Interviewer: The target is a polymerase beta nucleotidyltransferase domain-containing protein from Bacteroidota, and the binder is an antibody Fv, with residues counted straight along each chain.
Target sequence: MQNEINNKIIDYLIQYNPTRIGLFGSYARNEDKPGSDIDILVDFSDKITLFDLGGIKYDLSEILKRPVDIVSERGLNTRLRDSILKDLKVIF
Starting antibody, VH and VL: VH: EVKLVESGGGLVKPGGSLKLSCAASGFTSNYPGMSWVRQTADKRLEWVASILQDGSTIYSGSVKGRFTISRDIARNILYLQMSSLRSEDTAMYYCARLGKDPRRTYYWGQGTLVTVSA VL: DVVVTQTPLSLPVSLGDQASISCRSSQSPVNGDVDADFEWYLQKPGQSPKLLIYKADDRASGVPDRFSGSGSGTDFTLKISRVEAEDLGVYYCFQLLEDRGTFGGGTKLEIK

A model of the two together, with the target as the first chain:
């Protein structure tokens, strides 16, 4: 577990009142390459717009010095949800 | 104080081109997004294009393929490159920038007039 | 394409009246990944539009609490509980959905 990166993610995302934050994809499986995306699933309790997600993605990429992809849990269809949740490493 | 100033409007013939600029001042950092919105003489508003903080762009169907939104982050300038102009593109063009505020504040310029006429 | 139908086109009121303006979108503003980016603007004569409501029901900075927004899905409403003279002008709703933004046609709030 990469506690420093995880803590930076949590410390930033708290402002949006998440109920869950998790990692998935290659980063979560420890199969990522240097500079590859960090895939983050968030369950937001606050209202989140397209502009909010764009800003979150930008800010986290600057904080982590890596590309970030943000997925809202509420927006997942049933098939994708099962796949992502199976690999999910919950950090919050 | 946040201030947005549009420029580059004018009279142009159909098929012509113009480049609009929006100079921003008073912002302390990059903002999440900026947009161009136009208002026709009948007072209808039409969203034209947006550029999100991550650099992604979106366009209305009426301008896609003809207009390009871009920005110079270092100089804090938003651009709209317009080509293949039509009479229906005649409007007052506003730039708008979302403020970084938990209660969300939009900032709008005063507008620049584009007239497309034979 | 998304169509946003705004009613009424003209809304004559007396000062102190309640006013209600409706917008109906042909497509849901909640697209599964994000919440509605549904907004209300007021444009006074000779001015640029000013944001009143964002995210359907949140008031923008400096907007009096007599303005309230409501709605979800495809139907949205702006209410003014007690119209004052500074509230007169043209009101617009706006929806940004994924890659498309659409304004309503406008509602002129004017004195009877």
The structures are computed, and every effect on binding discussed here comes from a computational interface score, not from an experiment. The first step makes two edits to the start, L:D37→E in CDR-L1 and L:D58→N in CDR-L2. What happens?

Designer: The pair is superior by the score and becomes the current lead. L:D37 packs against the target's T49; L:E37 keeps that packing and adds a hydrogen bond to T49, perhaps because its side chain is longer. L:D58 forms a salt bridge with the target's K47, which L:N58 gives up. The two edits come together, so neither can claim the gain.

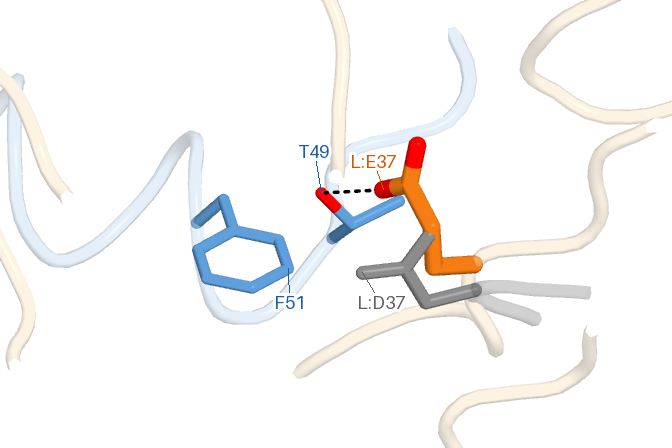
Close-up of L:D37→E, with the old side chain gray, the new one orange and the target's T49 and F51 blue. Dashes in these pictures mark polar contacts in a single prediction; the discussion ignores those that don't recur across predictions.

Interviewer: Next, H:G99→A in CDR-H3 and L:A56→D in CDR-L2.

Designer: This step is predicted to diminish binding greatly, so the current lead stays. The variant has no placement on the target that the prediction trusts, and new contacts can't be read. Beforehand, H:G99 has no lasting contact and L:A56 only grazes the target's K47. An acid near a lysine looks favorable by charge, so the contacts don't explain the drop.

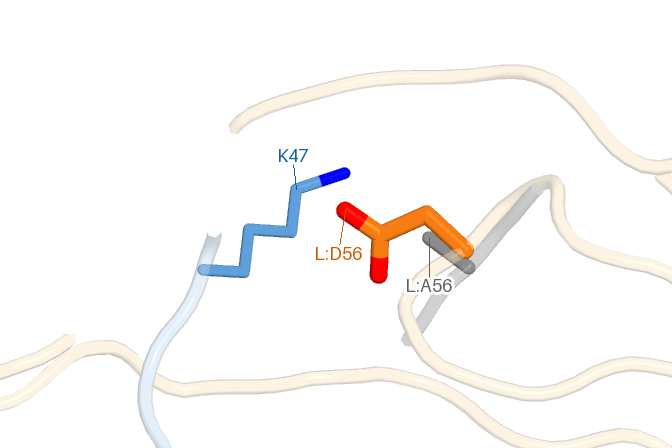
Close-up of L:A56→D beside the target's K47, with the variant laid onto the earlier design's pose.

Interviewer: Now three edits: H:D54→L in CDR-H2, H:L98→A in CDR-H3 and L:E37→L in CDR-L1.

Designer: The modelled interface deteriorates sharply, and the current lead is kept. Before the edits, H:D54 packs on the target's G54, H:L98 on its F51, and L:E37 both packs on and hydrogen-bonds to T49. Afterwards the model can't settle on a reliable pose. One likely factor is that alanine offers F51 much less hydrophobic surface than leucine, but the step can't separate the three.

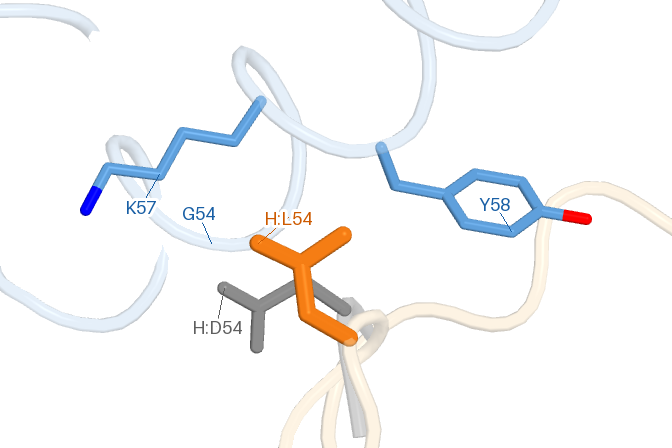
Close-up of H:D54→L near the target's G54, K57 and Y58, with the variant laid onto the earlier design's pose.

Interviewer: The following step edits the first loop of each chain, with H:P32→L and L:D33→F.

Designer: It is predicted to boost binding by a large margin, and this version is the new current lead. H:P32 has no steady contact, whereas H:L32 packs on the target's F51. L:D33 offers a backbone hydrogen bond to the target's S72; L:F33 keeps it and also packs on L53. The probable reason is added hydrophobic surface against hydrophobic target residues, though the shares of the two edits are unknown.

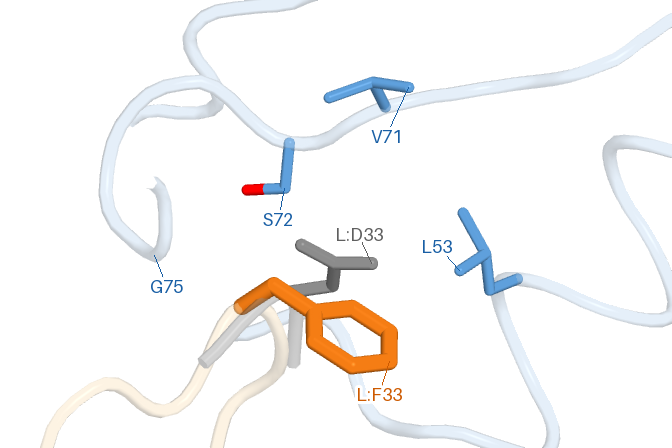
Close-up of L:D33→F with the target's L53, V71, S72 and G75.

Interviewer: From that lead, H:D54→S in CDR-H2 and L:N31→Y in CDR-L1.

Designer: The pair is far inferior by the score, and the current lead doesn't change. In the lead, H:D54 packs on the target's G54 and forms a salt bridge with K57, while L:N31 just brushes G75. The variant's pose is too uncertain to read. Serine has no charge to pair with K57, which may contribute, but the tyrosine could matter too.

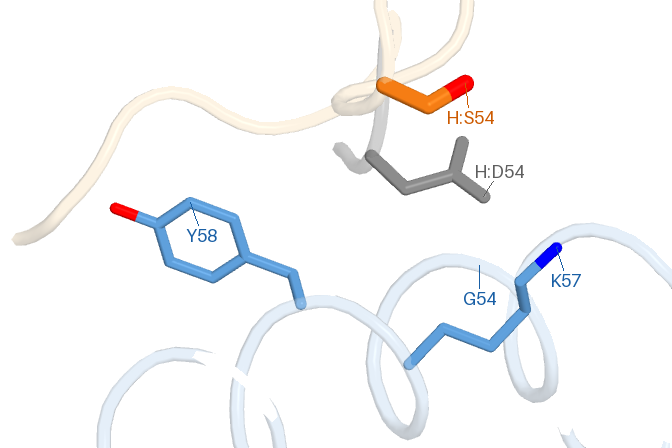
Close-up of H:D54→S near the target's G54, K57 and Y58, with the variant laid onto the earlier design's pose.

Interviewer: Then H:I58→Y in CDR-H2, L:D35→N in CDR-L1 and L:D57→E in CDR-L2.

Designer: Together they are expected to hurt, and the current lead remains. H:Y58 still packs on the target's L50, as H:I58 does, and L:E57 gains a salt bridge with K47 that L:D57 lacks in the lead. L:D35, however, packs on K47, hydrogen-bonds to I48 through both backbone and side chain, and pairs with R74; L:N35 holds none of this steadily. Contacts from H:S50, L:F33 and L:V34 go as well. Losing the negative charge opposite R74 is a plausible cause.

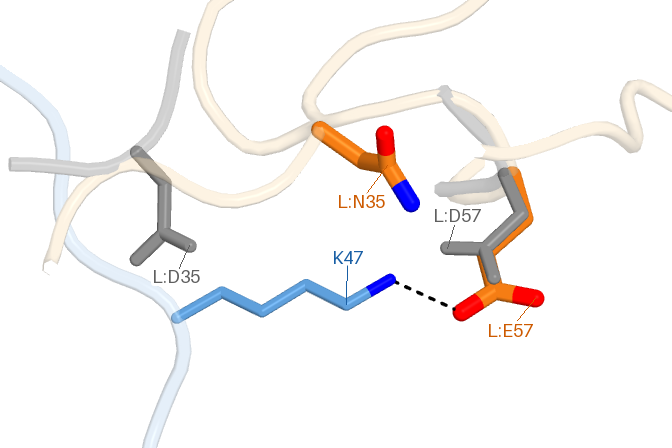
Close-up of L:D35→N and L:D57→E around the target's K47, with the old binder laid onto the new pose.

Interviewer: What about H:L52→F in CDR-H2 with H:K100→R in CDR-H3?

Designer: Binding is predicted to fall steeply, so the current lead holds. H:L52 packs on the target's L50 and F51, and H:K100 forms a salt bridge with D59. With both edits in, no dependable pose emerges. Arginine keeps the positive charge, so charge alone doesn't account for the result; the larger size of either new side chain might.

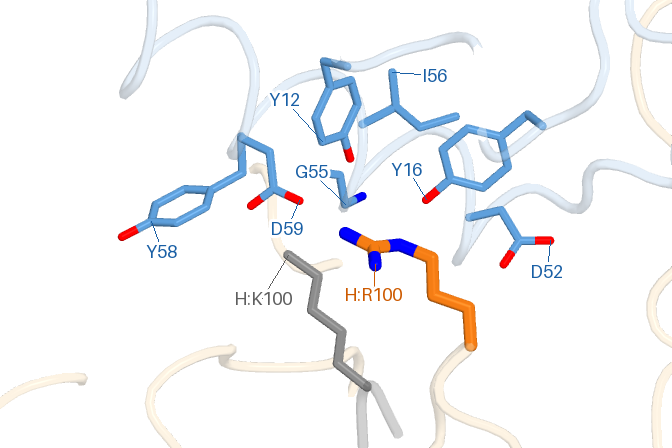
Close-up of H:K100→R with the target's Y12, Y16, D52, G55, I56, Y58 and D59, the variant laid onto the earlier design's pose.

Interviewer: The next step repeats H:L52→F, this time with H:Q53→L beside it.

Designer: The modelled interface again deteriorates badly, and the current lead stands. Here the direct contacts survive: H:F52 still packs on the target's L50 and F51, and H:L53 on G55 and Y58, as H:Q53 does. What disappears is nearby, where H:S50 loses F51 and H:I58 loses L50. The bulkier phenylalanine may be crowding its neighbors, although the leucine can't be ruled out.

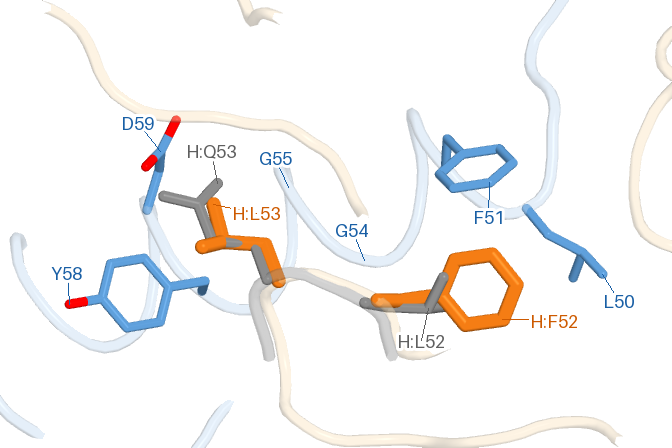
Close-up of H:L52→F and H:Q53→L with the target's L50, F51, G54, G55, Y58 and D59.

Interviewer: Now H:S50→G in CDR-H2, L:D35→E in CDR-L1 and L:E98→Y in CDR-L3.

Designer: This combination is inferior by the score and isn't carried forward. H:S50 packs on the target's F51, and H:G50 loses that contact. L:E35 keeps the packing on K47 and the backbone pairing with I48, but not the side-chain hydrogen bond to I48 or the salt bridge with R74. L:Y98 touches L50 as lightly as L:E98 does. Glutamate has the same charge as aspartate, so its extra length may be what spoils the fit.

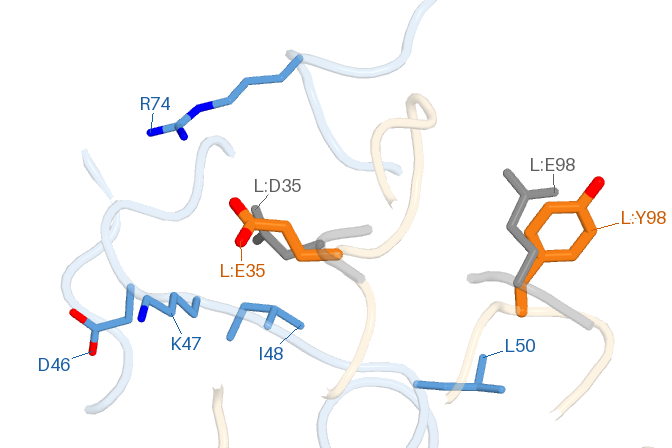
Close-up of L:D35→E and L:E98→Y with the target's D46, K47, I48, L50 and R74.

Interviewer: Another edit at that heavy-chain serine, H:S50→K, comes with L:F33→L in CDR-L1.

Designer: The step is expected to hurt severely, and the current lead is retained. H:S50 packs on the target's F51; L:F33 packs on L53 and holds S72 through its backbone. The variant yields no trustworthy pose to compare. A long, charged lysine is a poor match for hydrophobic F51, which is one possible reason, but the loss of the aromatic ring at L:33 is tested at the same time.

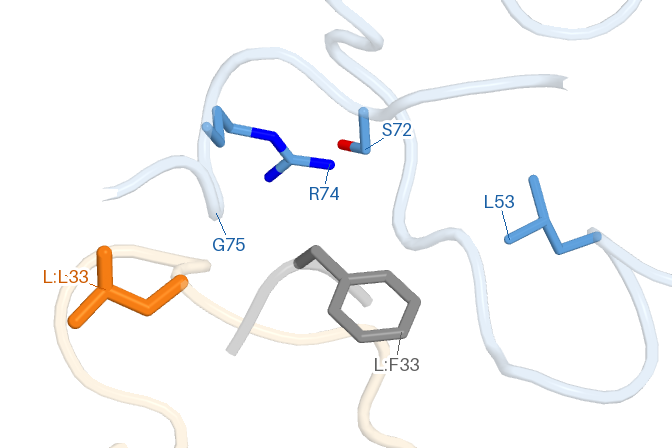
Close-up of L:F33→L with the target's L53, S72, R74 and G75, the variant laid onto the earlier design's pose.

Interviewer: And H:S50→M with H:K100→L in CDR-H3?

Designer: It is far inferior by the score, leaving the current lead in place. H:M50 still packs on the target's F51, but H:L100 has no steady contact where H:K100 pairs with D59. Elsewhere, L:E37 gains packing on F51 and L:K55 loses its packing on K47. The likeliest weakness is that neutral leucine can't answer the charge of D59, though methionine's bulk may also count.

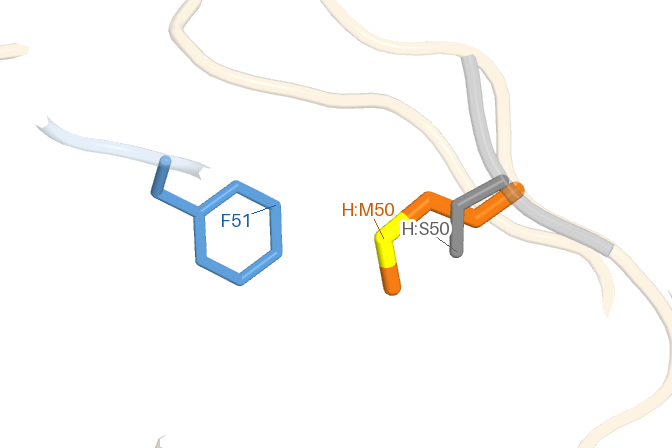
Close-up of H:S50→M with the target's F51.

Interviewer: H:D54→S returns in the next step, along with L:E37→H and L:A56→Q.

Designer: The trio is predicted to weaken binding heavily, and the current lead is unchanged. H:D54 packs on the target's G54 and pairs with K57, L:E37 packs on and hydrogen-bonds to T49, and L:A56 merely grazes K47. No reliable pose shows what replaces them. The missing charge opposite K57 is again a candidate, but both steps with this serine include other edits.

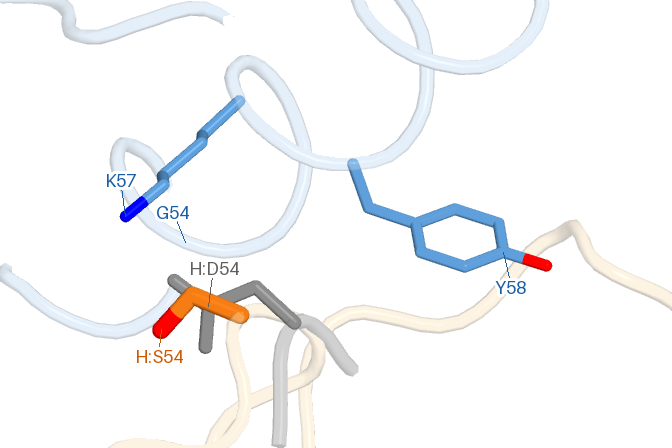
Close-up of H:D54→S with the target's G54, K57 and Y58.

Interviewer: Next come H:M34→E in CDR-H1, H:I58→F in CDR-H2 and L:N31→D in CDR-L1.

Designer: The modelled interface improves, and this design takes over as the current lead. The contacts change little. H:E34 touches the target's F51 as faintly as H:M34 does, and H:F58 packs on L50 just as H:I58 does. L:N31 has a slight contact with G75, while L:D31 has one with R74. An acid near that arginine is favorable by charge, but the contacts don't settle which edit helps.

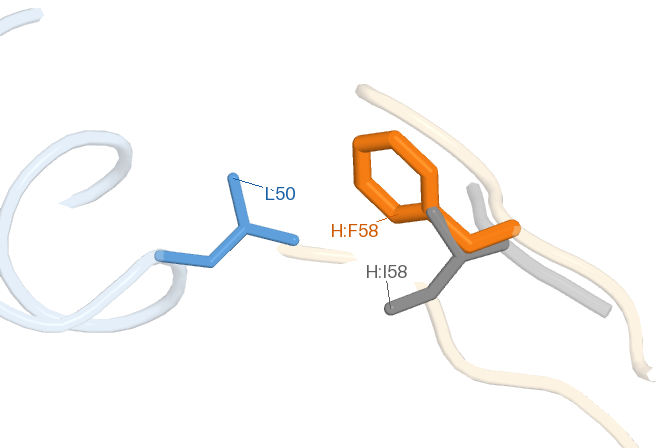
Close-up of H:I58→F with the target's L50.

Interviewer: From this new lead, H:S35→L in CDR-H1 and L:K55→R in CDR-L2.

Designer: Together they are expected to hurt a great deal, so the current lead stays. H:L35 packs on the target's F51, where H:S35 makes only passing contact. L:K55 hydrogen-bonds to K47 through its backbone and side chain, packs on K47 and T49, and pairs with D52; L:R55 keeps only the D52 salt bridge. Arginine carries the same charge, so its different size and shape may be the problem.

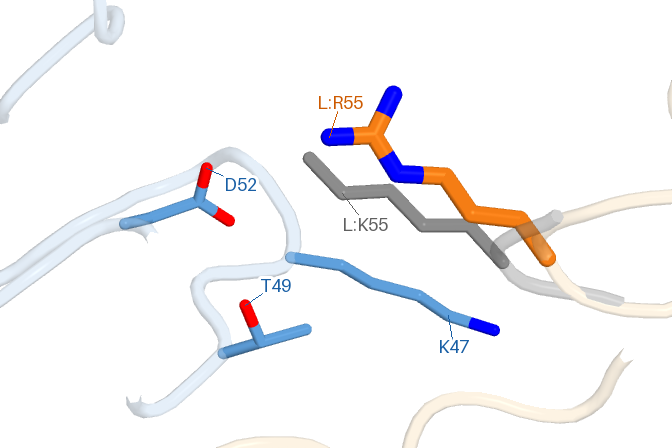
Close-up of L:K55→R with the target's K47, T49 and D52.

Interviewer: What do H:N30→S in CDR-H1 and L:E37→D in CDR-L1 do?

Designer: Predicted binding is essentially level, and the current lead is kept. Neither H:N30 nor H:S30 has a steady target contact. In this lead L:E37 packs on the target's T49 without a steady hydrogen bond, and L:D37 packs there too. The same charge and the same packing fit a neutral result.

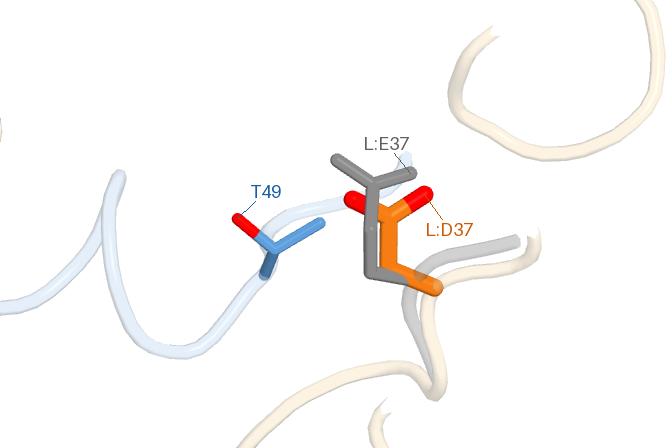
Close-up of L:E37→D with the target's T49.

Interviewer: Then H:S50→G again, now paired with L:V34→I in CDR-L1.

Designer: The score puts this one far behind, and the current lead remains. H:G50 loses the packing that H:S50 has on the target's F51. L:I34 keeps all of L:V34's packing, on T49, L50 and L53. Nearby, L:D57 gains a salt bridge with K47 while L:D35 loses the one with R74. Glycine's missing side chain explains the lost F51 contact, but perhaps not the whole drop.

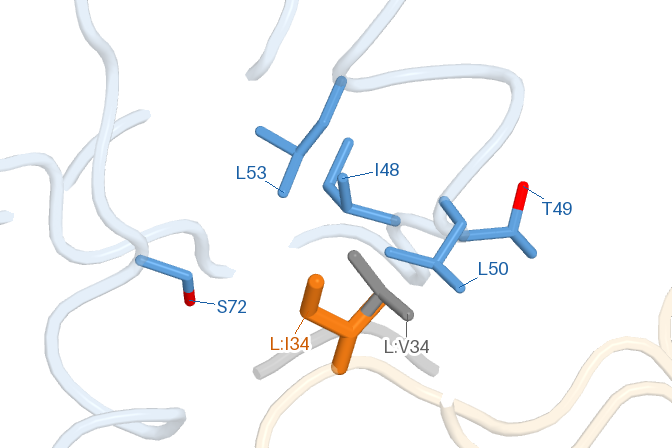
Close-up of L:V34→I with the target's I48, T49, L50, L53 and S72.

Interviewer: Next, H:D54→G in CDR-H2 and L:D35→R in CDR-L1.

Designer: Binding is predicted to diminish greatly, and the edits are dropped. H:D54 packs on the target's G54 and Y58, which H:G54 only skims. L:R35 still packs on K47 and pairs backbone to backbone with I48, but the side-chain hydrogen bond to I48 and the salt bridge with R74 are gone. Putting a positive charge near K47 and R74 probably causes repulsion.

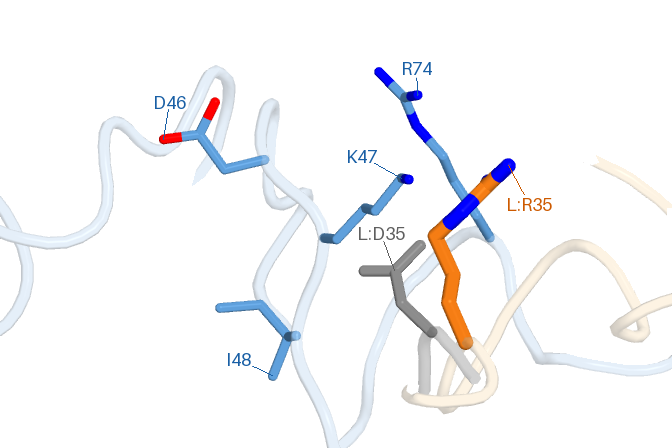
Close-up of L:D35→R with the target's D46, K47, I48 and R74.

Interviewer: And H:N30→S once more, with L:D99→T and L:R100→T in CDR-L3?

Designer: The score barely moves, and the current lead is not replaced. L:T99 touches the target's L50 as lightly as L:D99 does, while positions H:30 and L:100 lack steady contacts before and after. With so little contact at stake, a flat result is unsurprising.

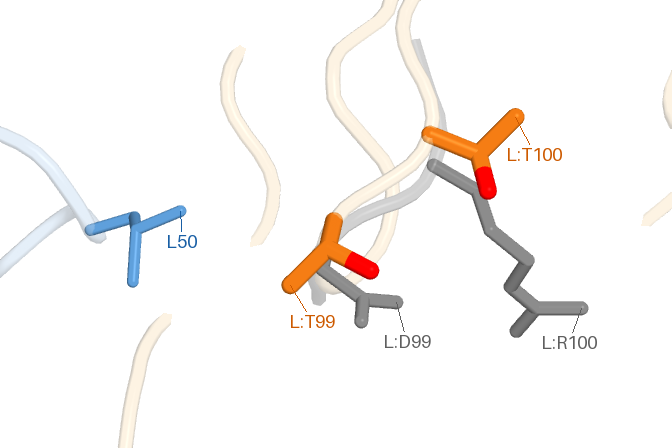
Close-up of L:D99→T and L:R100→T near the target's L50.

Interviewer: Which design is the overall best?

Designer: It is the one from the step with H:M34→E, H:I58→F and L:N31→D, which also carries L:D37→E, L:D58→N, H:P32→L and L:D33→F. It is far superior to the start by the score.
Final antibody, VH and VL: VH: EVKLVESGGGLVKPGGSLKLSCAASGFTSNYLGESWVRQTADKRLEWVASILQDGSTFYSGSVKGRFTISRDIARNILYLQMSSLRSEDTAMYYCARLGKDPRRTYYWGQGTLVTVSA VL: DVVVTQTPLSLPVSLGDQASISCRSSQSPVDGFVDAEFEWYLQKPGQSPKLLIYKADNRASGVPDRFSGSGSGTDFTLKISRVEAEDLGVYYCFQLLEDRGTFGGGTKLEIK

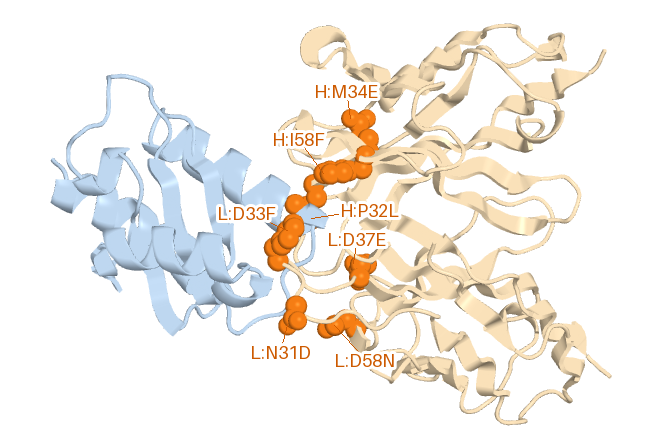
The whole final complex, with the target pale blue, the binder pale orange and the side chains that differ from the start as orange spheres.

Interviewer: What does this target want from a binder?

Designer: The predictions favor a hydrophobic cluster around the target's F51 and L50, ringed by matched charges. H:L32, H:L52, H:L98 and L:L96 pack on F51, and H:F58 covers L50. Leucine looks best kept at H:52, since phenylalanine appears in two steep drops. H:50 seems to want a small side chain that still reaches F51: glycine, lysine and methionine all appear in losing steps. At L:33, an aromatic ring arrives with a large gain, and leucine there accompanies a loss.

Among the charges, L:D35 is the clearest case. Asparagine, glutamate and arginine each lose its salt bridge with R74 and its side-chain bond to I48, and each sits in a losing step. L:K55 grips K47 and D52 in a way arginine doesn't reproduce. H:K100 faces D59, and both arginine and leucine there come with steep drops. H:D54 is best left alone, as leucine, serine and glycine all do badly in company.

L:37 accepts either acid with little difference in the current lead, while leucine and histidine there appear only in losing steps. H:30, L:99 and L:100 tolerate the changes tried. The things to avoid are extra bulk in the packed center, reversed or missing charge at the salt bridges, and the assumption that a like-charged swap is safe. Most edits are tested in groups, so these remain leanings, not proofs.